# Designing an antibody against a cold-shock protein

The target, a cold-shock protein from Pseudomonadota: MPNGRVKWFNDLKGFGFIEPDGGGPDIFAHFSAIAMEGFKTLKEGARVSYEVNEGPKGLLATNIRTADASPVASSEAPPAA

The starting Fv, numbered sequentially along each chain (H: marks heavy-chain residues, L: light-chain residues, and no prefix the target's): VH: QVQLVQSGAEVKKPGSSVKVSCKASGGIFIKNDYSWVRQAPGQGLEWMGWIIPIADITNYAQKFQGRVIITADESSNTAYMELNSLKSEDTAVYYCAKDRNGGTRRRSRDSGDDQDIWGQGTMVTVSS VL: DIVLTQTPLSLPVSLGDQASISCRSSQSLLESNRVSDFHWYLQKPGQSPKLLIYKISNRASGVPDRFSGSGSGTDFTLKISRVEAEDLGVYFCSQELAYADQTFGAGTKLELK

Modelled complex:
């Protein structure tokens, strides 16, 4: 899985960008692609791993994980809305 | 740095549509989000929606869901707001604004973080 | 939607007066388990709105220190310690809550007696 650092993330609108390790274009990150429990957000400068997919206007990150993510907790589905 | 220039005033008949343009200069158009807010004469402000151009993600205010279409064109650095099925109560000044994604204190250093940028407004008059 | 109720709707003042404008939210902006922000805008006659105070108490660039914002939860206040002629206009409070519609108060017109 590619690795990178969070360039910035807007908590109110739920989007931001990841700088890939090794360079290249910034990768768009949406909150729905973040693999964590509770309120989904990213901290600037956090190290992340992710998958890259082709989006409508550029590259999108999916399955975004932070270095601190608990493997067992991160596999559970969030409560039903 | 960022400037937003809107299209000129329009007079429309009830039942028609209007499409207001908002051309951005300065900054990186595709990475900003853009909001649309309107103000009827002598009234307060109503948020209509926003767009994130890079992902083509829109969020429309519940009041305008089904009547508003917000789009963006990277080749011209222009955001658009189209409002359909116009009625007299849609007479208002329509503003575009660059949202405070820098104002959420993300990593742009100091000077852009606490500011919003608004277009000059576009008067749309709906009358028969 | 979160309703913001501003009081008063009209605030006549003399220059040099202290002015205070209240904004009450229909839902707590702190008790939500979602990120929220609260702002004040000033719209001078014939102009677009301009950000005045962001995140409750932070003055936007170029805003004089006679403006202060405070509050939490449901109750928010904008104060002007000494009103000057350039402060006249309509003040709007606004809220942003993650994944919800942004809303504005109805406005408070600050005007000369």
């Amino acid at each position: 899985m590619p690795n990178g650092r969070v360039k910035w993330f807007n908590d109110l609108k739920g989007f931001g960008f990841i700088e890939p390790d090794g360079g290249g274009p910034d990768i768009f990150a949406h909150f729905s692609a973040i693999a964590m429990e509770g309120f989904k957000t990213l901290k600037e400068g956090a190290r992340v791993s992710y998958e890259v997919n082709e989006g409508p206007k550029g590259l999108l990150a999916t399955n975004i994980r932070t270095a601190d993510a608990s493997p067992v907790a991160s596999s559970e589905a969030p409560p039903a809305a | 740095q960022v400037q937003l220039v809107q299209s000129g005033a329009e007079v429309k008949k009830p039942g028609s549509s209007v499409k207001v343009s908002c051309k951005a200069s300065g900054g990186i158009f595709i990475k900003n989000d853009y909001s649309w807010v309107r103000q009827a004469p002598g009234q307060g402000l109503e948020w209509m929606g926003w767009i994130i151009p890079i992902a083509d993600i829109t969020n429309y205010a519940q009041k305008f869901q089904g009547r508003v279409i917000i789009t963006a064109d990277e080749s011209s650095n222009t955001a658009y707001m189209e409002l359909n099925s116009l009625k007299s109560e849609d007479t208002a000044v329509y503003y575009c604004a660059k949202d405070r994604n820098g104002g959420t204190r993300r990593r742009s250093r100091d000077s852009g973080d606490d500011q919003d940028i608004w277009g000059q407004g576009t008067m749309v008059t709906v009358s028969s | 939607d979160i309703v913001l109720t501003q009081t008063p709707l009209s605030l006549p003042v003399s220059l040099g007066d202290q002015a205070s404008i209240s904004c009450r939210s229909s839902q707590s902006l702190l008790e939500s388990n979602r990120v929220s922000d609260f702002h004040w805008y000033l719209q001078k006659p014939g102009q677009s709105p301009k950000l005045l105070i962001y995140k409750i108490s932070n003055r936007a660039s170029g805003v004089p220190d006679r403006f202060s914002g405070s509050g939490s939860g449901t109750d928010f206040t904008l104060k002007i310690s000494r009103v000057e002629a350039e402060d006249l206009g309509v003040y709007f409070c606004s809220q942003e809550l993650a994944y919800a519609d942004q809303t504005f108060g109805a406005g408070t017109k600050l005007e000369l007696k």

None of these antibodies was made or tested; all structures and binding effects are predictions.

## H:I54L/H:N101K/H:R107F/L:Y99M

H:I54 rests on F17 and F28, H:N101 grazes W8 and F15, H:R107 forms a salt bridge with E44, and L:Y99 lies against F31 and F39. Does this design improve predicted binding?

No, it's a downgrade. No reliable pose emerges, so the cause is unclear, though losing a charge pair and an aromatic ring could contribute.

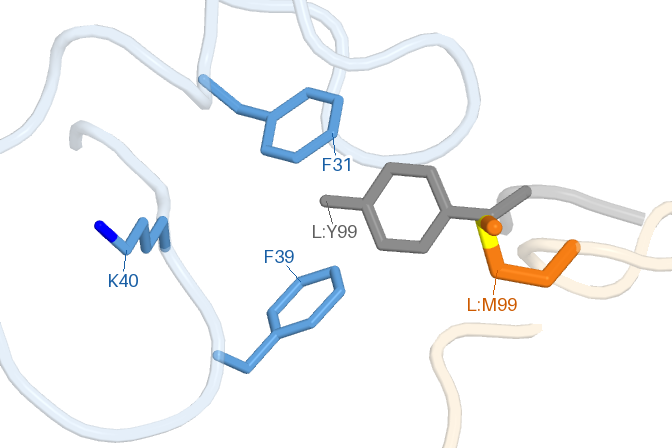
L:Y99M near F31, F39 and K40, with the old side chain gray, the new one orange and the target's residues blue. Throughout, dashed lines are the polar contacts of just the one model drawn; the text counts only contacts that most of the models share.

## H:N101R/H:T104S/H:D116E/L:V35I

H:N101 brushes W8 and F15, L:V35 meets D11, L12 and F39, and the other two lack steady contacts. Which way does predicted affinity move?

Downward, with no dependable pose to show why.

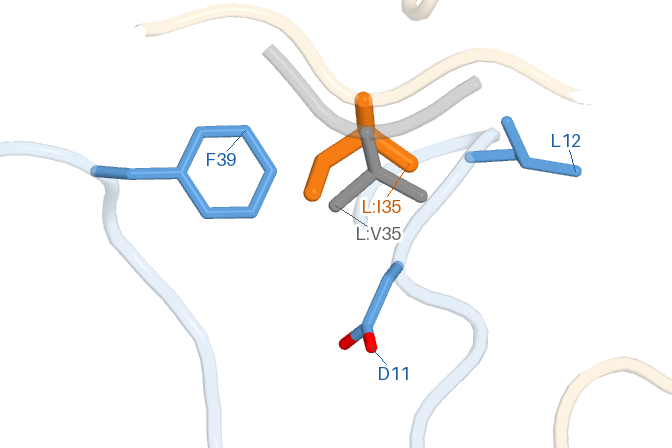
L:V35I laid onto the earlier pose, beside D11, L12 and F39.

## H:R106Y

In CDR-H3, H:R106 only skims W8 and E44. True or false: tyrosine here changes predicted binding very little.

True. The ring merely grazes K43, probably trading one marginal contact for another. We keep the starting design.

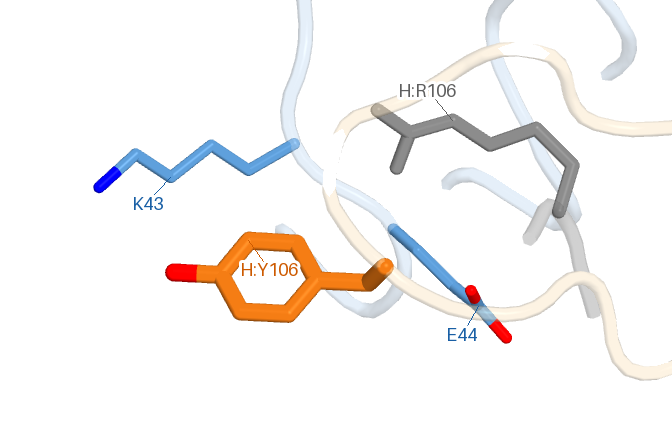
H:R106Y near K43 and E44, with the old binder laid onto the new pose.

## H:A55L/H:N101A/H:R107N/L:A98L

H:A55 sits against F28 and L:A98 against F39; H:N101 grazes W8 and F15, and H:R107 pairs with E44. Is an upgrade predicted?

No, a large downgrade, with no credible pose. The leucines may crowd the target's rings, or the salt bridge may be missed.

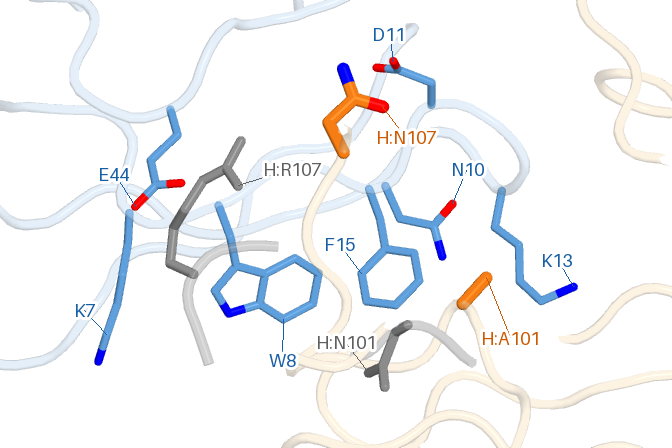
H:R107N/H:N101A laid onto the earlier pose, near W8, F15 and E44.

## H:P53V

H:P53, in CDR-H2, makes only glancing contact with K57. Where does valine take predicted affinity?

Sharply upward, and we carry it forward. Valine itself still only grazes K57, but H:I54 now reaches G58 and H:D56 forms a salt bridge with K57. Removing proline's backbone constraint probably lets its neighbors settle against this target loop.

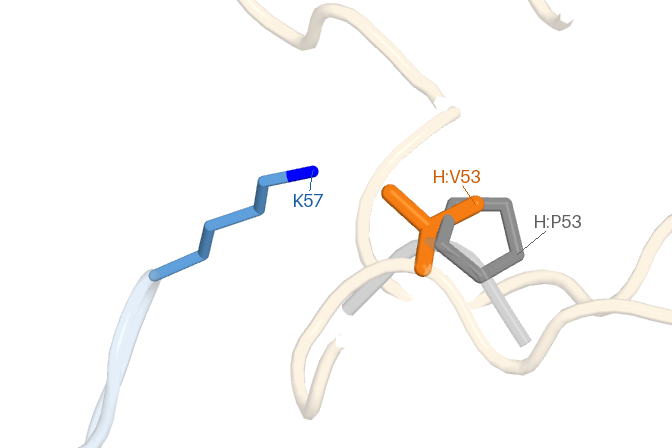
H:P53V beside K57.

## H:G103R

H:G103 lightly touches W8. True or false: predicted binding hardly differs from the best design so far.

False; it deteriorates greatly. Arginine lies against W8 but brings its positive charge near K7. Repulsion may contribute, as may losing glycine's flexibility.

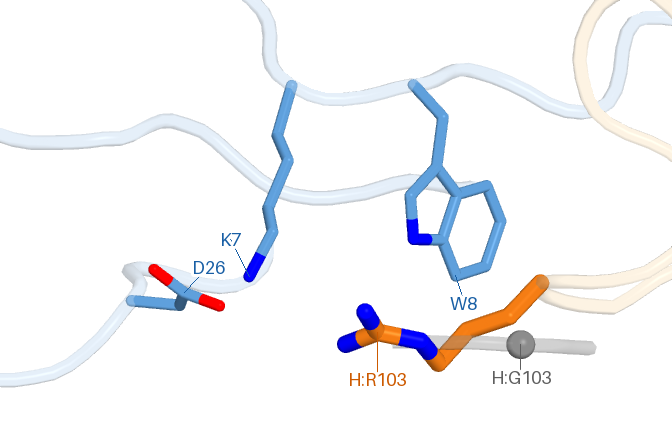
H:G103R with K7, W8 and D26.

## H:D33E/H:V53L/H:R109L/L:E96D

H:D33 pairs with K13 and contacts F15, while L:E96 touches L12. H:V53 grazes K57, and H:R109 skims W8, F9 and E44. Does the prediction show an upgrade?

No, a steep downgrade, without a trustworthy pose. Both acids keep their charge but change their reach, which may matter.

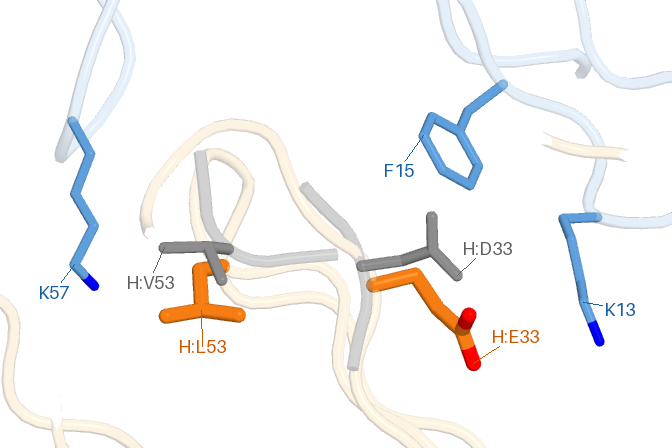
H:D33E/H:V53L with K13, F15 and K57.

## H:I30G/H:I54L/H:T104P/L:Y99P

H:I30 touches K57. H:I54 covers F17, F28, K57 and G58, with a backbone hydrogen bond to K57. L:Y99 meets F31 and F39; H:T104 has no steady partner. Which way does modelled affinity go?

Far downward, and the pose is uncertain. Glycine removes packing surface and prolines restrict loops, but we cannot separate these effects.

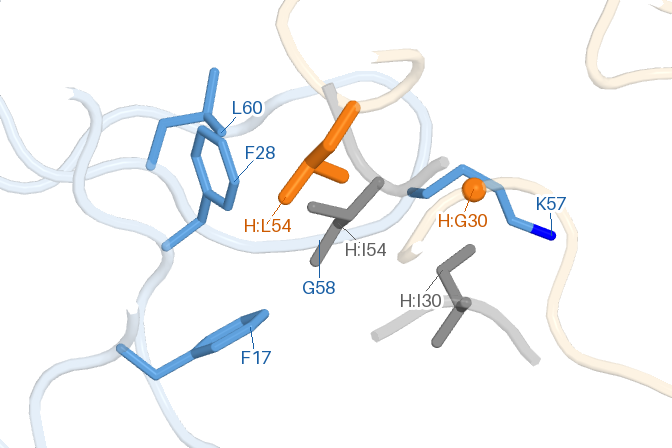
H:I54L/H:I30G near F17, F28, K57 and G58.

## H:G102E/L:E31Q/L:D37Q/L:D101S

H:G102 grazes W8, L:D37 touches L12, and the other two make no lasting contact. True or false: predicted binding barely changes.

False; it improves, and all four edits stay. H:E102 brushes F9, and L:Q37 keeps L12. The pose shifts: L:V35 leaves D11 and L12, while L:Y99 gains G14 and hydrogen bonds to the backbones of L12 and K40. That better seating may explain the gain, though no single edit can claim it.

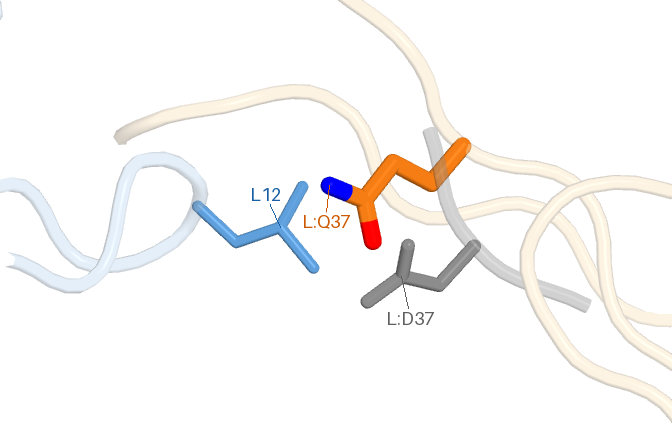
L:D37Q beside L12.

## H:K31R/H:D33S/H:T104S/H:S111G

H:K31 lies on F17 near K7 and pairs with D26. H:D33 holds K13 and F15, H:T104 hydrogen-bonds to E44, and H:S111 is free. Is this a predicted upgrade over the best design so far?

No, it's a sideways move, and we leave it behind. H:R31 preserves lysine's contacts, H:S33 retains only F15, and H:S104 trades E44 for W8. New contacts from H:R100 to N10 and H:N101 to W8 may offset the losses.

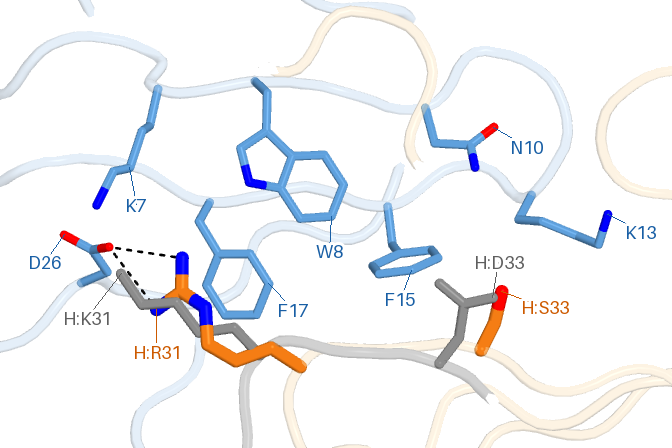
H:K31R/H:D33S near K7, K13, F15, F17 and D26.

## H:A55R/H:R106S/L:V35I/L:Y99D

H:A55 touches F28, H:R106 now pairs with E19, and L:V35 meets F39. L:Y99 spans G14, F31 and F39 and makes its two hydrogen bonds. Where does computed affinity head?

Steeply downward. H:R55 adds L60 and L:I35 adds L12, but H:S106 loses contact and L:D99 only grazes L12. The pose shifts, taking H:I57 off F28 and H30. A short, charged aspartate is probably a poor substitute for tyrosine against phenylalanines.

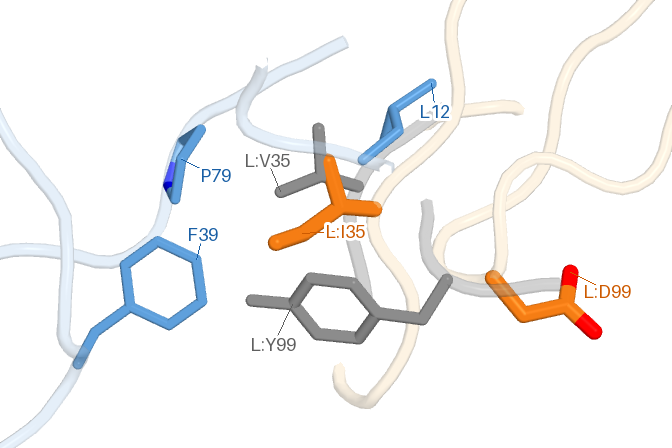
L:Y99D/L:V35I near L12 and F39, with the old binder laid onto the new pose.

## H:E102G/H:T104S/L:V35I/L:Q37D

Two of these undo accepted edits. H:E102 brushes F9, H:T104 bonds to E44, L:V35 meets F39 and L:Q37 meets L12. True or false: little changes in predicted binding.

False; it deteriorates. In a shifted pose, L:I35 adds D11 and L:D37 keeps L12, but neither heavy-chain position holds a steady contact. Loosening CDR-H3 may be the cost.

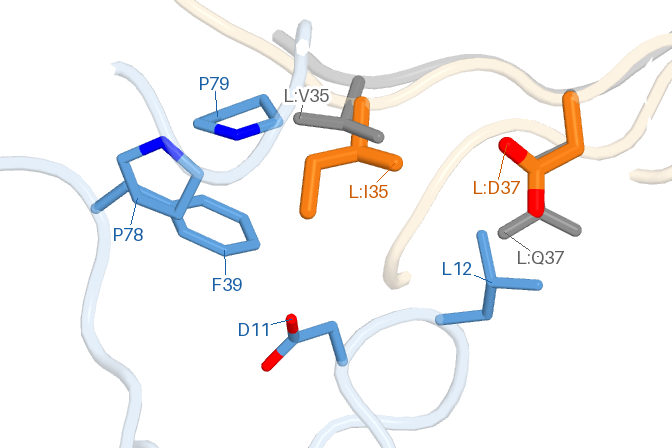
L:V35I/L:Q37D near D11, L12 and F39, with the old binder laid onto the new pose.

## H:I57Y/H:G103S/L:E96R/L:Y99H

H:I57 rests on F28 and H30, H:G103 grazes E44, L:E96 touches L12, and L:Y99 lies on F31 and F39. Should we expect better binding?

No, the prediction is much worse, and no convincing pose forms. Three packing residues change together, one reversing its charge, so blame is hard to assign.

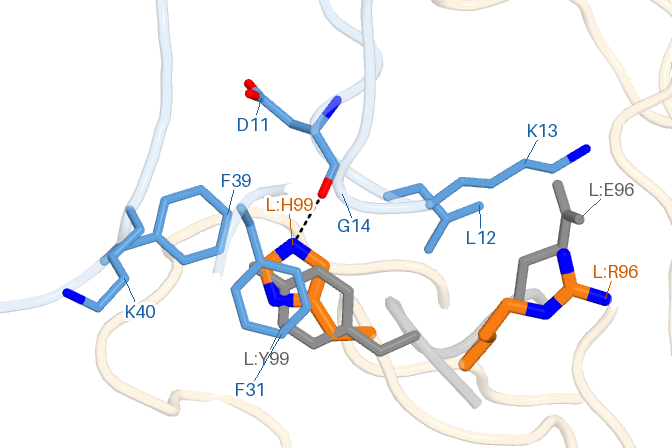
L:Y99H/L:E96R near L12, K13, F31 and F39.

## H:D33N/H:G103F/H:D110K/L:Y99G

H:D33 pairs with K13 and H:D110 with K7; H:G103 skims E44, and L:Y99 covers G14, F31 and F39. Which way does predicted affinity turn?

Far downward. The pose shifts and H:F103 reaches W8, but both salt bridges vanish and L:A98 leaves F39. L:G99 keeps only the backbone bond to L12, which needs no side chain. The losses probably outweigh the new ring contact.

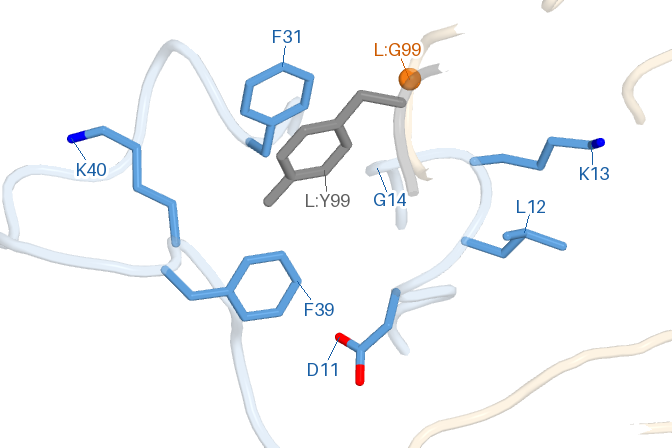
L:Y99G near L12, G14, F31, F39 and K40.

## H:N32D/H:D33F/H:I52F/H:V53R

H:N32 grazes F15, H:D33 holds K13 and F15, H:I52 lies on F15 and F28, and H:V53's backbone bonds to K57. True or false: modelled binding stays much the same.

False; it deteriorates badly, leaving no reliable pose. Two added rings may overfill the space around F15.

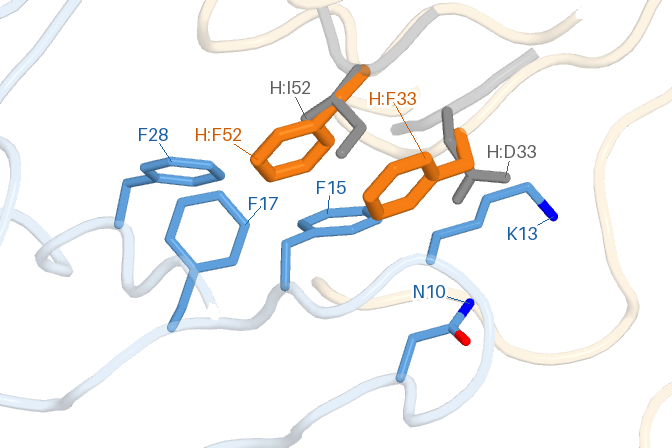
H:D33F/H:I52F laid onto the earlier pose, near K13, F15 and F28.

## H:G103R

In the best design so far, H:G103 now grazes E44. Is arginine a predicted upgrade in this setting?

No, it's again a large downgrade. It lies on W8 without the close approach to K7, so that repulsion cannot explain both results. The contacts leave the loss unexplained.

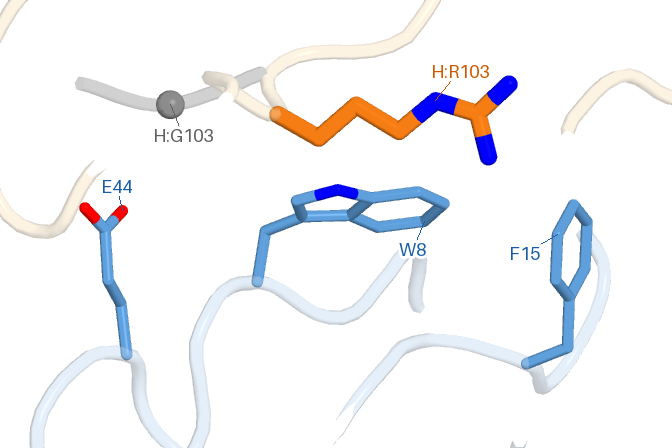
H:G103R with W8, F15 and E44.

## H:D33S/H:G103R/H:T104S/H:S108A

H:D33 holds K13 and F15, H:G103 skims E44, H:T104 bonds to E44, and H:S108 has no steady partner. Which direction does predicted affinity take?

Upward, and all four edits are kept. H:S33 retains only F15, but H:R103 now both lies on W8 and pairs with E44. H:S104 hydrogen-bonds to D11 and the backbones of F9, L42 and E44, while H:R100 and H:N101 gain N10 and W8. Arginine alone hurt, and H:D33S/H:T104S appeared in a neutral design, so the edits probably cooperate to reseat CDR-H3.

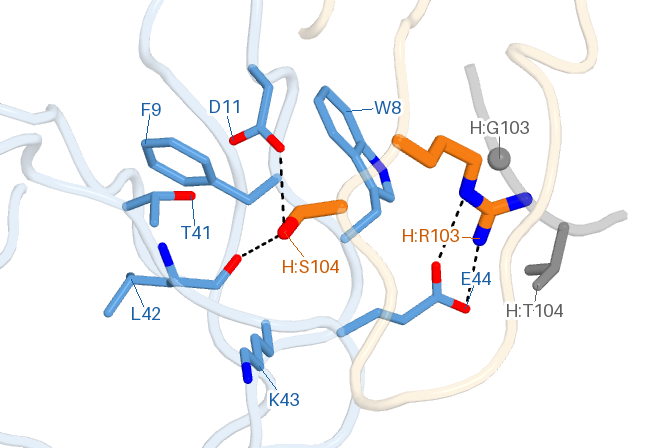
H:T104S/H:G103R near W8, F9, D11, L42 and E44, with the old binder laid onto the new pose.

## H:D99E/H:R103N/L:A98Y/L:Y99F

H:D99 pairs with K13, H:R103 holds W8 and E44, and L:A98 touches L12 and F39. L:Y99 spans D11 through G14, F31 and F39, and bonds to K40's backbone. True or false: predicted binding scarcely moves.

False; it deteriorates sharply. H:E99 keeps its salt bridge and L:Y98 adds D11, but H:N103 only grazes E44, and CDR-H3 loses backbone bonds to F9 and D11. L:F99, lacking the hydroxyl, loses the K40 bond and also leaves F39. Weakening both loops probably explains the drop.

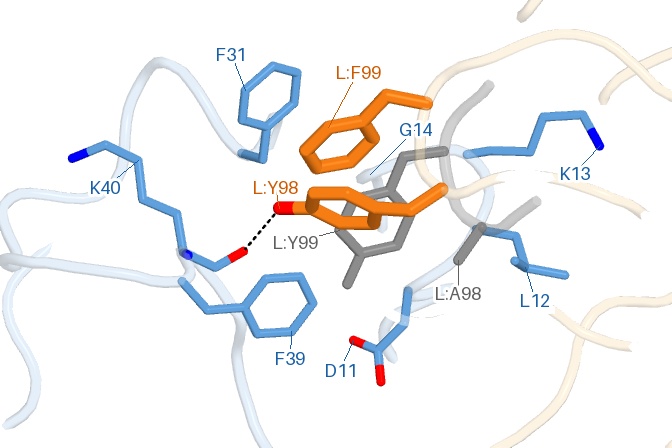
L:Y99F/L:A98Y near D11, L12, F31, F39 and K40.

## What this target wants

The best design overall carries H:D33S/H:P53V/H:G102E/H:G103R/H:T104S/H:S108A and L:E31Q/L:D37Q/L:D101S. It has a confidently modelled interface and far better predicted binding than the start.

Its sequence: VH: QVQLVQSGAEVKKPGSSVKVSCKASGGIFIKNSYSWVRQAPGQGLEWMGWIIVIADITNYAQKFQGRVIITADESSNTAYMELNSLKSEDTAVYYCAKDRNERSRRRARDSGDDQDIWGQGTMVTVSS VL: DIVLTQTPLSLPVSLGDQASISCRSSQSLLQSNRVSQFHWYLQKPGQSPKLLIYKISNRASGVPDRFSGSGSGTDFTLKISRVEAEDLGVYFCSQELAYASQTFGAGTKLELK

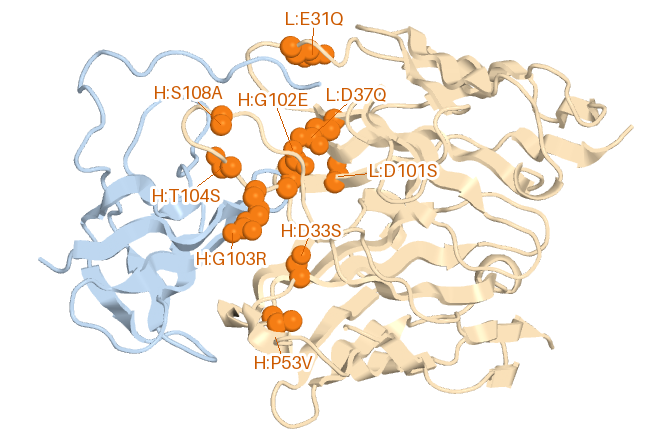
The final complex, with the target pale blue, the binder pale orange and side chains that differ from the start as orange spheres.

The predictions favor compact, nonpolar side chains against the target's F15, F17 and F28, supplied by H:I52, H:I54, H:A55 and H:I57. Beside them, valine rather than proline at H:53 gives the only isolated gain.

They also favor tyrosine at L:99, with its ring on F31 and F39 and a hydrogen bond to K40's backbone. Every design replacing it fares worse, though always alongside other edits.

Around these patches, the favored design matches charges: H:K31 with D26, H:D56 and H:E74 with K57, H:D99 and L:E96 with K13, H:R103 and H:R105 with E44, and H:R106 with D68. A small polar residue at H:104 ties CDR-H3 to the target's backbone.

The predictions caution against adding bulk at the already packed aromatic patches, removing several salt bridges at once, and introducing H:R103 without its accompanying edits.